The target was the protein TonB from Lishizhenia.

Target sequence: MKFTKFCLALSLCLMVFGIQAQENPEVPTTTPDEVATFVGGQKAMMTYLIDHVRYPDSAKQEGISGKVYLRFVVEKDGSISSVEVLKGVNELLDAQAKKAIEEMPAWTPAVADGLKVRSYVTLPINFELAK

Starting binder: SYADNEGSYIFFMAFQPKVKSLEEYYRDFDELLEEFEEEYGDIEDAKERYEAYMEFQKDFYERKLAQ

In silico complex, binder last:
């Protein structure tokens, strides 16, 4: 077999492999018809966050406060994934907020066109010191 | 019971606006917290303060939707 014929056949195989579509998860929606919700509603979510977000003692002693902005995905089955701090304060507060979201029970998923869909949820958490 | 109530609070934005940018959403949260503190910042009982916050947040978003 001559080099020319081998090089031509190899080039053809590479072009076929290069055409294969990349399989990615469905992109979460930001504009569903019905948004994902914490089971039990806003009051249940308040109770959960109060019970699960701890203000670190060292952050309180140092007067460190502020808003941690998290984004996560609620999957079609209501499970939570891809928890991400979009804008934070510091490692301690960000970790507390992130842990609380990662440990949440399953949500009611978002709906688009009558179907359960993956969706982004943004949740800002304000760590506030009294007085 | 309400955990870590002494000297600290957590607040959150429960509504997911369908059409707002993240920057508008962040600005709304800042406004919500500022208005709540002005009207109810003197409530010392944590359960009472959080209950007021949830009702205030509901009213805040109803006002925003009416605009």
């Amino acid at each position: 077999m001559k080099f020319t014929k081998f090089c031509l056949a190899l080039s053809l195989c590479l072009m076929v492999f290069g055409i294969q579509a990349q399989e990615n998860p469905e992109v979460p929606t930001t504009t569903p018809d019905e948004v994902a919700t914490f089971v039990g509603g806003q009051k249940a979510m308040m109770t959960y966050l109060i019970d699960h977000v701890r203000y670190p003692d060292s952050a309180k002693q140092e007067g460190i406060s502020g808003k941690v902005y998290l984004r996560f995905v609620v999957e079609k089955d209501g499970s939570i994934s891809s928890v991400e701090v979009l804008k934070g304060v510091n490692e301690l507060l960000d970790a507390q907020a992130k842990k609380a979201i990662e440990e949440m029970p399953a949500w009611t998923p978002a709906v688009a066109d009558g179907l359960k869909v993956r969706s982004y949820v943004t949740l800002p958490i304000n760590f506030e010191l009294a007085k | 019971s309400y955990a870590d109530n002494e000297g600290s609070y957590i607040f959150f934005m429960a509504f997911q606006p369908k059409v707002k940018s993240l920057e508008e959403y962040y600005r709304d949260f800042d406004e919500l917290l500022e208005e709540f503190e002005e009207e109810y910042g003197d409530i010392e009982d944590a359960k009472e303060r959080y209950e007021a916050y949830m009702e205030f947040q509901k009213d805040f978003y109803e006002r925003k939707l009416a605009q």

All structures and outcomes here were predicted by computer rather than measured.

The first mutant changed the binder's F to H at position 29 and D to S at position 30, and predicted binding was much weaker. In the first helix, F29 had rested against target K67, Y69, P124 and N126, while D30 formed a salt bridge with target K67. The mutant could not be placed reliably on the target, and the starting design remained the baseline.

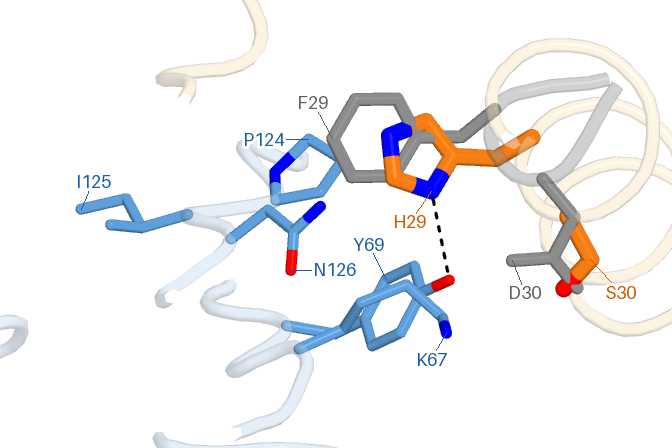
F to H at position 29 and D to S at position 30 near target K67, Y69 and P124, with old side chains gray, new ones orange and target residues blue. Here and below, any dashes link polar atoms that lie close in one sampled model; the text follows the consensus of the predictions, so the two can differ.

Changing I to V at position 10 was predicted to be harmless. This strand residue still touched target V53 and F127, suggesting that a slightly shorter hydrophobic side chain could do the same job. Without a gain, the baseline kept I10.

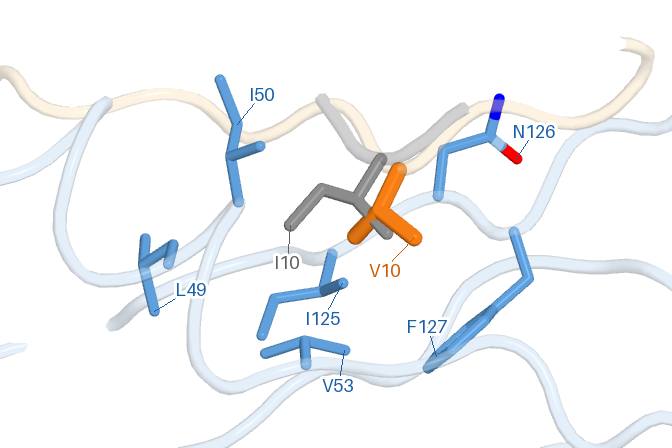
I to V at position 10, with target L49, V53 and F127.

Combining Y to W at position 26 with R to E at position 49 was computed to be highly unfavorable. Binder Y26 had contacted target Y69, and R49, in the second helix, had formed a salt bridge with target E128. Reversing that charge may have caused repulsion, but no dependable complex emerged, and the bulkier tryptophan could also have contributed.

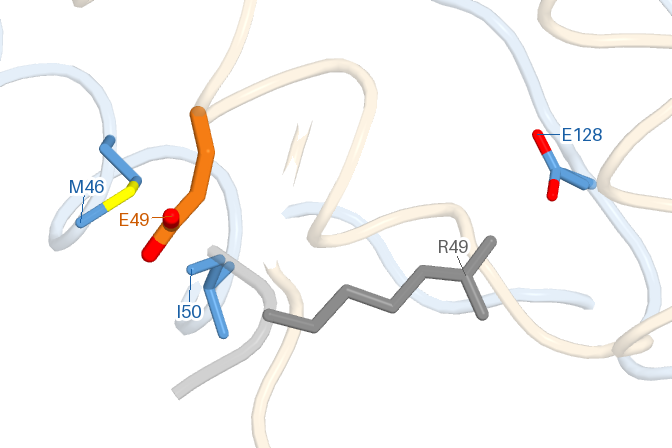
R to E at position 49, overlaid on the baseline pose, with target M46, I50 and E128.

With F to I at position 29 alone, the binder underperformed in silico, and its placement became uncertain. Isoleucine is hydrophobic but branched, so the target surface around Y69 and P124 probably suited the broad, flat phenyl ring better.

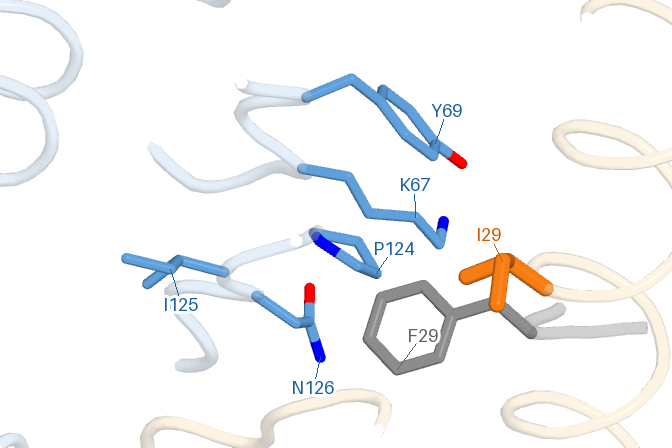
F to I at position 29, with target K67, Y69, P124 and N126.

The next mutant carried D to I at position 4 and F to S at position 12, and the predicted effect was positive. Both lay in binder loops. Position 4 lost a salt bridge to target K60 and found no stable partner. Position 12 traded hydrophobic contact with target M45, M46, L49 and L123 for a hydrogen bond to the backbone of target P124. That bond may have outweighed the lost packing, although this pair could not separate the two effects. Both mutations entered the baseline.

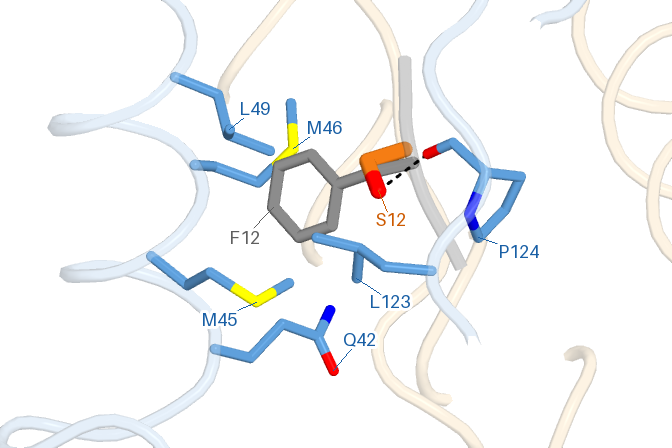
F to S at position 12, with target M45, M46, L49, L123 and P124.

Y to Q at position 9, together with F to L at position 11, made predicted binding far weaker. These binder residues had paired with the target strand through backbone hydrogen bonds to E128 and N126, while lying against target A130 and E128. Backbone bonds need no particular side chain, so the rings may have steadied the pairing, but the modelled complex was too uncertain to confirm this.

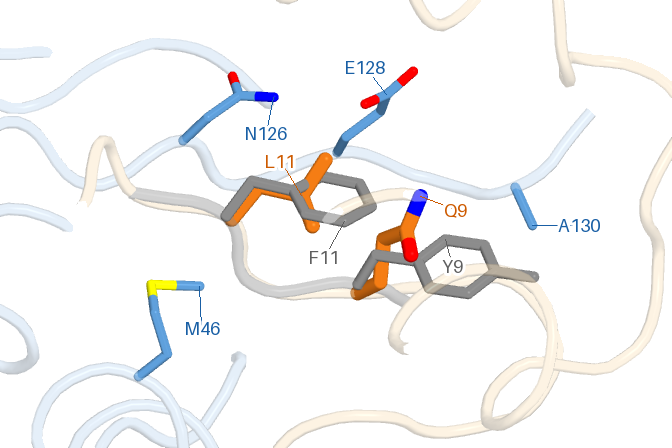
Y to Q at position 9 and F to L at position 11, with target N126, E128 and A130.

M to Y at position 54 was predicted to be helpful. From the second helix, the methionine had touched Q42, K43 and M46 on a target helix, and tyrosine kept only Q42 and K43. A ring with a polar tip may suit those long, polar side chains. Elsewhere, binder N5 gained a hydrogen bond to the backbone of target V53. Y54 was carried forward.

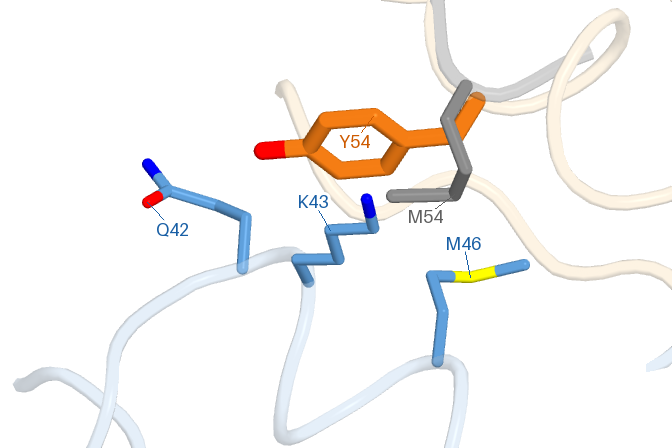
M to Y at position 54, with target Q42, K43 and M46.

A mutant with E to Q at position 6 and F to N at position 29 greatly underperformed in silico and had no trustworthy placement. Binder E6 had bonded to target K60 through its backbone, which glutamine could also do in principle. Loss of the F29 ring was therefore the likelier cause, consistent with the earlier isoleucine result.

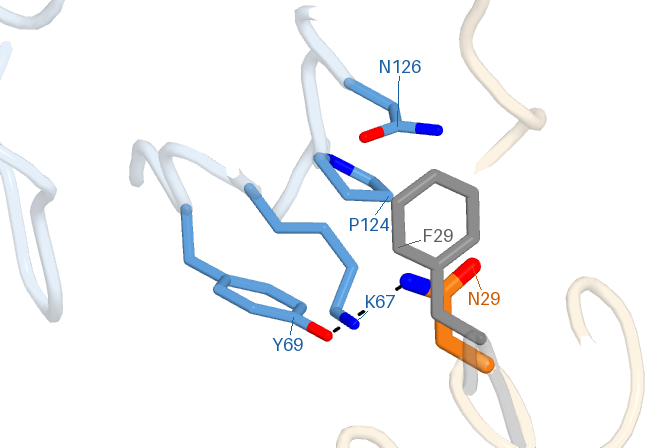
F to N at position 29, with target K67, Y69, P124 and N126.

For S to N at position 12 with F to L at position 15, the predicted effect was strongly negative. Binder N12 touched target P124 without serine's hydrogen bond, and L15 lost the contact that F15 had made with target Q42. The binder also shifted, and its N5 came away from target V53 and Y55. Either mutation could have been responsible.

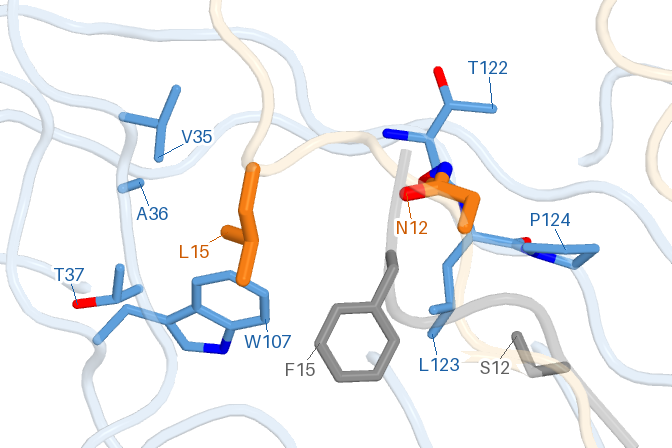
S to N at position 12 and F to L at position 15, with the old binder overlaid on the new pose near target W107, L123 and P124.

Reverting S to F at position 12 was computed to be unfavorable. The ring reached target M46, L49 and I125, but serine's bond to target P124 disappeared, and a new backbone bond from binder M13 to that proline apparently did not compensate. This single mutation showed that serine was preferred here, despite the hydrophobic surface within reach.

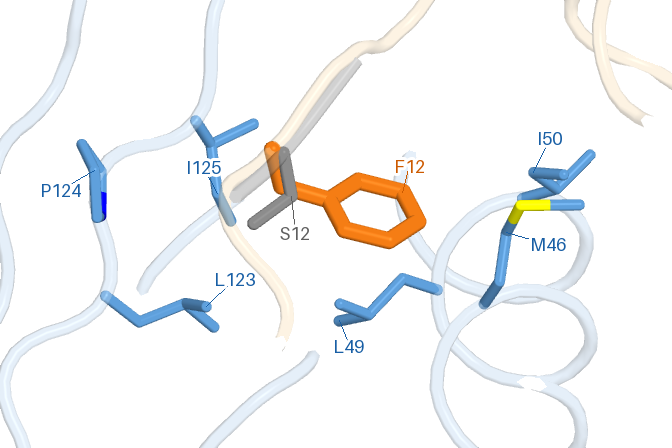
S to F at position 12, with target M46, L49, P124 and I125.

A to Q at position 14 and D to I at position 30 were together predicted to be very harmful. The binder's small A14 had fitted against target Q42 and M46, and D30 had paired with target K67. Crowding in the loop or loss of the salt bridge could explain the result, but there was no reliable complex to inspect.

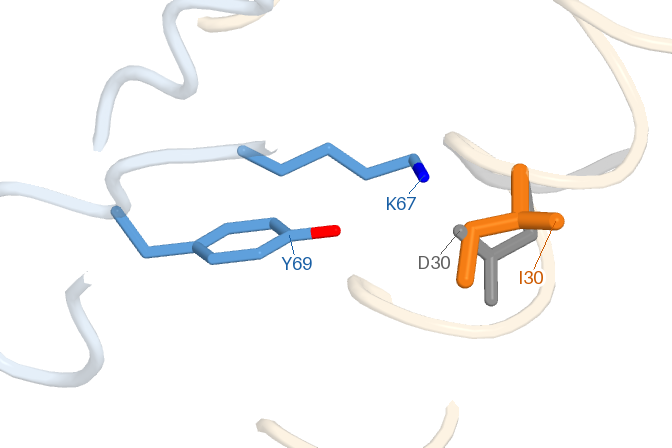
D to I at position 30, overlaid on the baseline pose, with target K67 and Y69.

After N to F at position 5 and S to A at position 8, predicted binding was much weaker, with no well-defined binding mode. Binder N5 had hydrogen-bonded to the backbone of target V53 and touched R54 and Y55, while binder S8 lay against target Y55 and L129. Phenylalanine cannot form asparagine's side-chain bond, which may account for part of the loss.

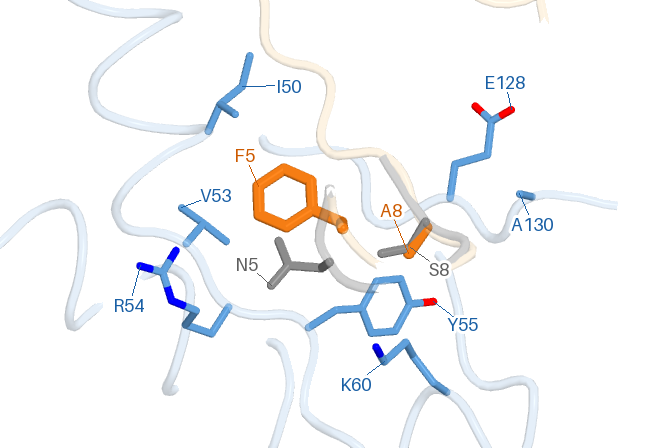
N to F at position 5 and S to A at position 8, with target V53, R54 and Y55.

The mutant with F to Y at position 11 outperformed the baseline in silico and replaced it. Like phenylalanine, tyrosine paired with the backbone of target N126 and lay against target E128. The added hydroxyl might suit these polar neighbors, but the unchanged contacts did not explain the gain.

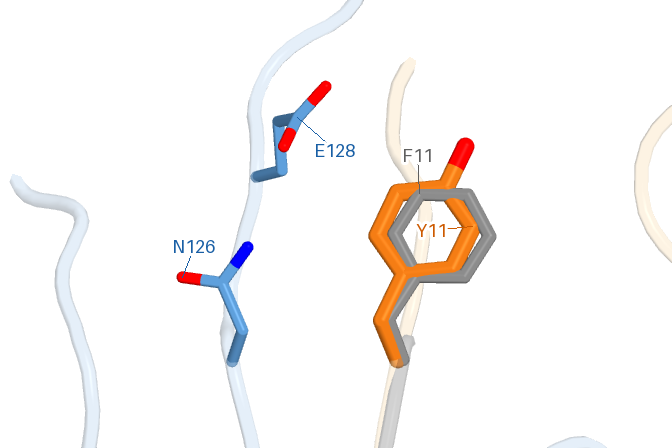
F to Y at position 11, with target N126 and E128.

F to P at position 15 with Q to S at position 57 was computed to be favorable. Position 15 switched its contact from target Q42 to V121, and neighboring binder Q16 gained a backbone hydrogen bond with target T122. Binder S12 and A14 lost their contacts with the target helix. Proline restricts the backbone and may have settled this loop along the target strand. Position 57 only grazed the target before and after, though its contribution could not be excluded. Both mutations joined the baseline.

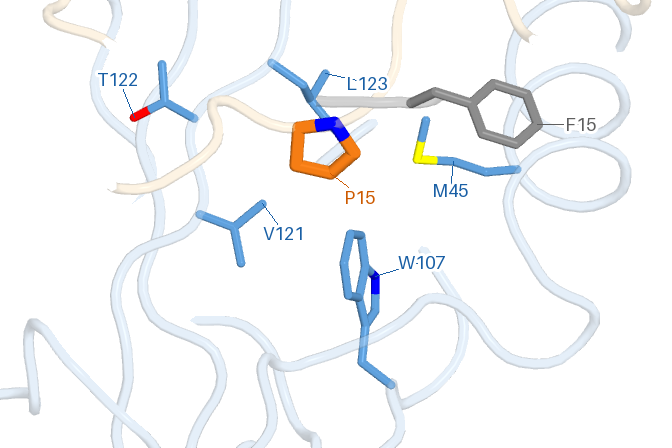
F to P at position 15, with the old binder overlaid on the new pose near target V121, T122 and L123.

On this baseline, S to F at position 12 with S to N at position 57 had a strongly negative predicted effect. Binder F12 met target M45, M46, L49 and L123 at the cost of the hydrogen bond to target P124, while binder N57 merely brushed target Q42. The earlier reversion suggested that phenylalanine caused at least some of the decline.

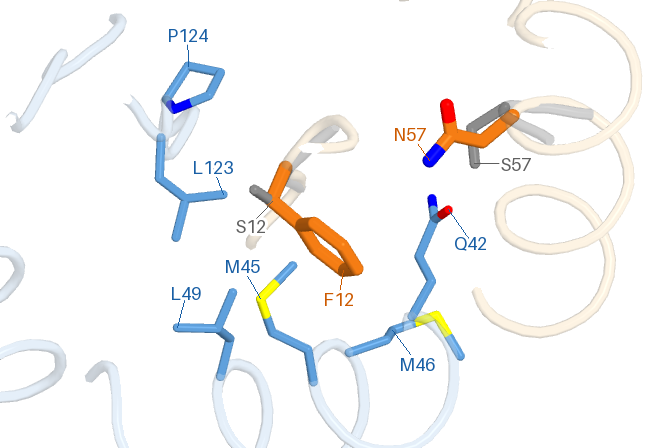
S to F at position 12 and S to N at position 57, with target Q42, M46, L49 and P124.

S to A at position 8 with S to W at position 12 was predicted to be harmful. Binder A8 kept its contacts with target Y55 and L129 and added K60. W12 reached target M46, L49 and I50, but serine's hydrogen bond was gone, as was the backbone bond between binder Q16 and target T122. The large ring may have disturbed the loop's alignment.

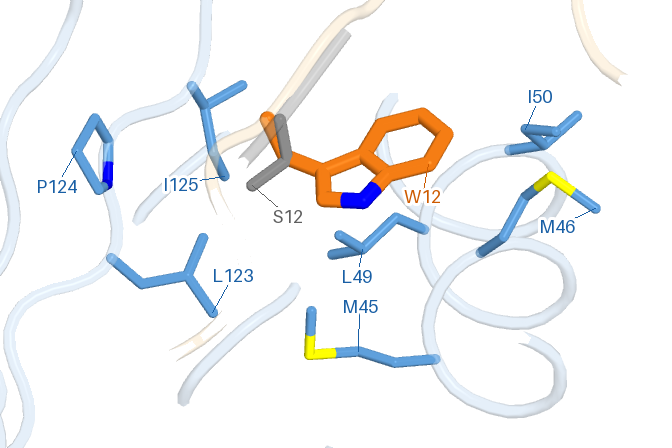
S to W at position 12, with target M46, L49, I50 and P124.

With I to N at position 10 and G to N at position 41, the binder underperformed badly in silico. I10 had nestled among target L49, V53 and F127. Asparagine kept the V53 contact and bonded to the backbone of target L49, but lost F127. Since binder position 41 made no lasting contact in either form, a polar amide in this hydrophobic site was the likelier cause. Neither mutation was kept.

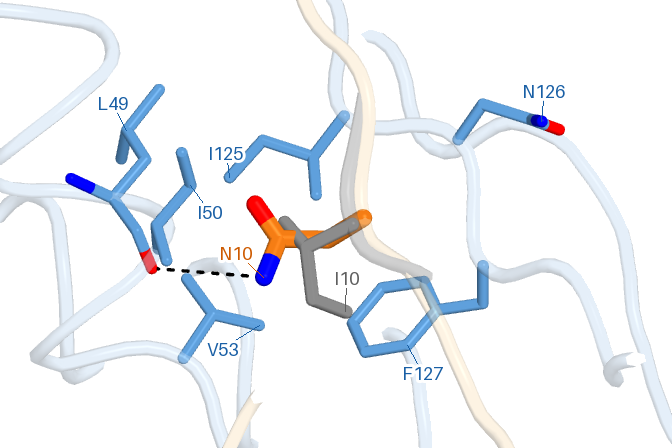
I to N at position 10, with target L49, V53 and F127.

The best design thus carried D to I at position 4, F to Y at 11, F to S at 12, F to P at 15, M to Y at 54 and Q to S at 57. Its predicted binding was far stronger than that of the starting design.

Final binder: SYAINEGSYIYSMAPQPKVKSLEEYYRDFDELLEEFEEEYGDIEDAKERYEAYYEFSKDFYERKLAQ

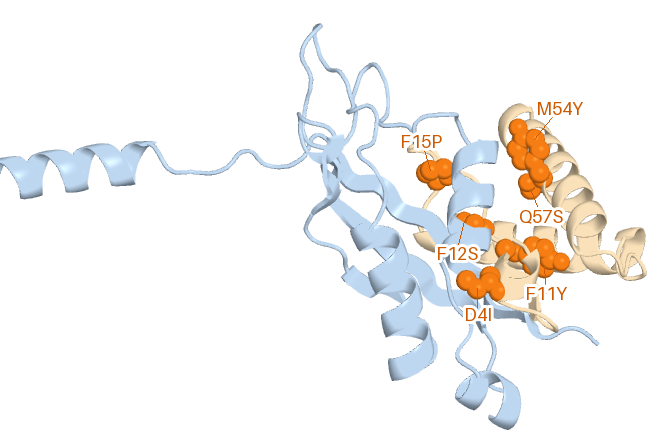
The final complex, with the target pale blue, the binder pale orange and side chains that differ from the start as orange spheres.

Overall, the predictions favored a binder that paired with the target strand from T122 to E128. On the binder's strand, this meant aromatic residues at positions 9 and 11, preferably tyrosine at 11, flanking isoleucine or valine at 10 against target V53 and F127. The following loop did best with serine at 12 bonding to the backbone of target P124, and probably with proline at 15. The binder's helices added phenylalanine at 29 against target Y69 and P124, and tyrosine at 54 against target Q42 and K43.

The predictions argued against bulky rings at position 12, replacing F29 and, most likely, a polar residue at 10. Less directly, the double mutants cautioned against removing the binder's N5 hydrogen bond, losing its D30 salt bridge to target K67, or placing an acid at position 49 near target E128.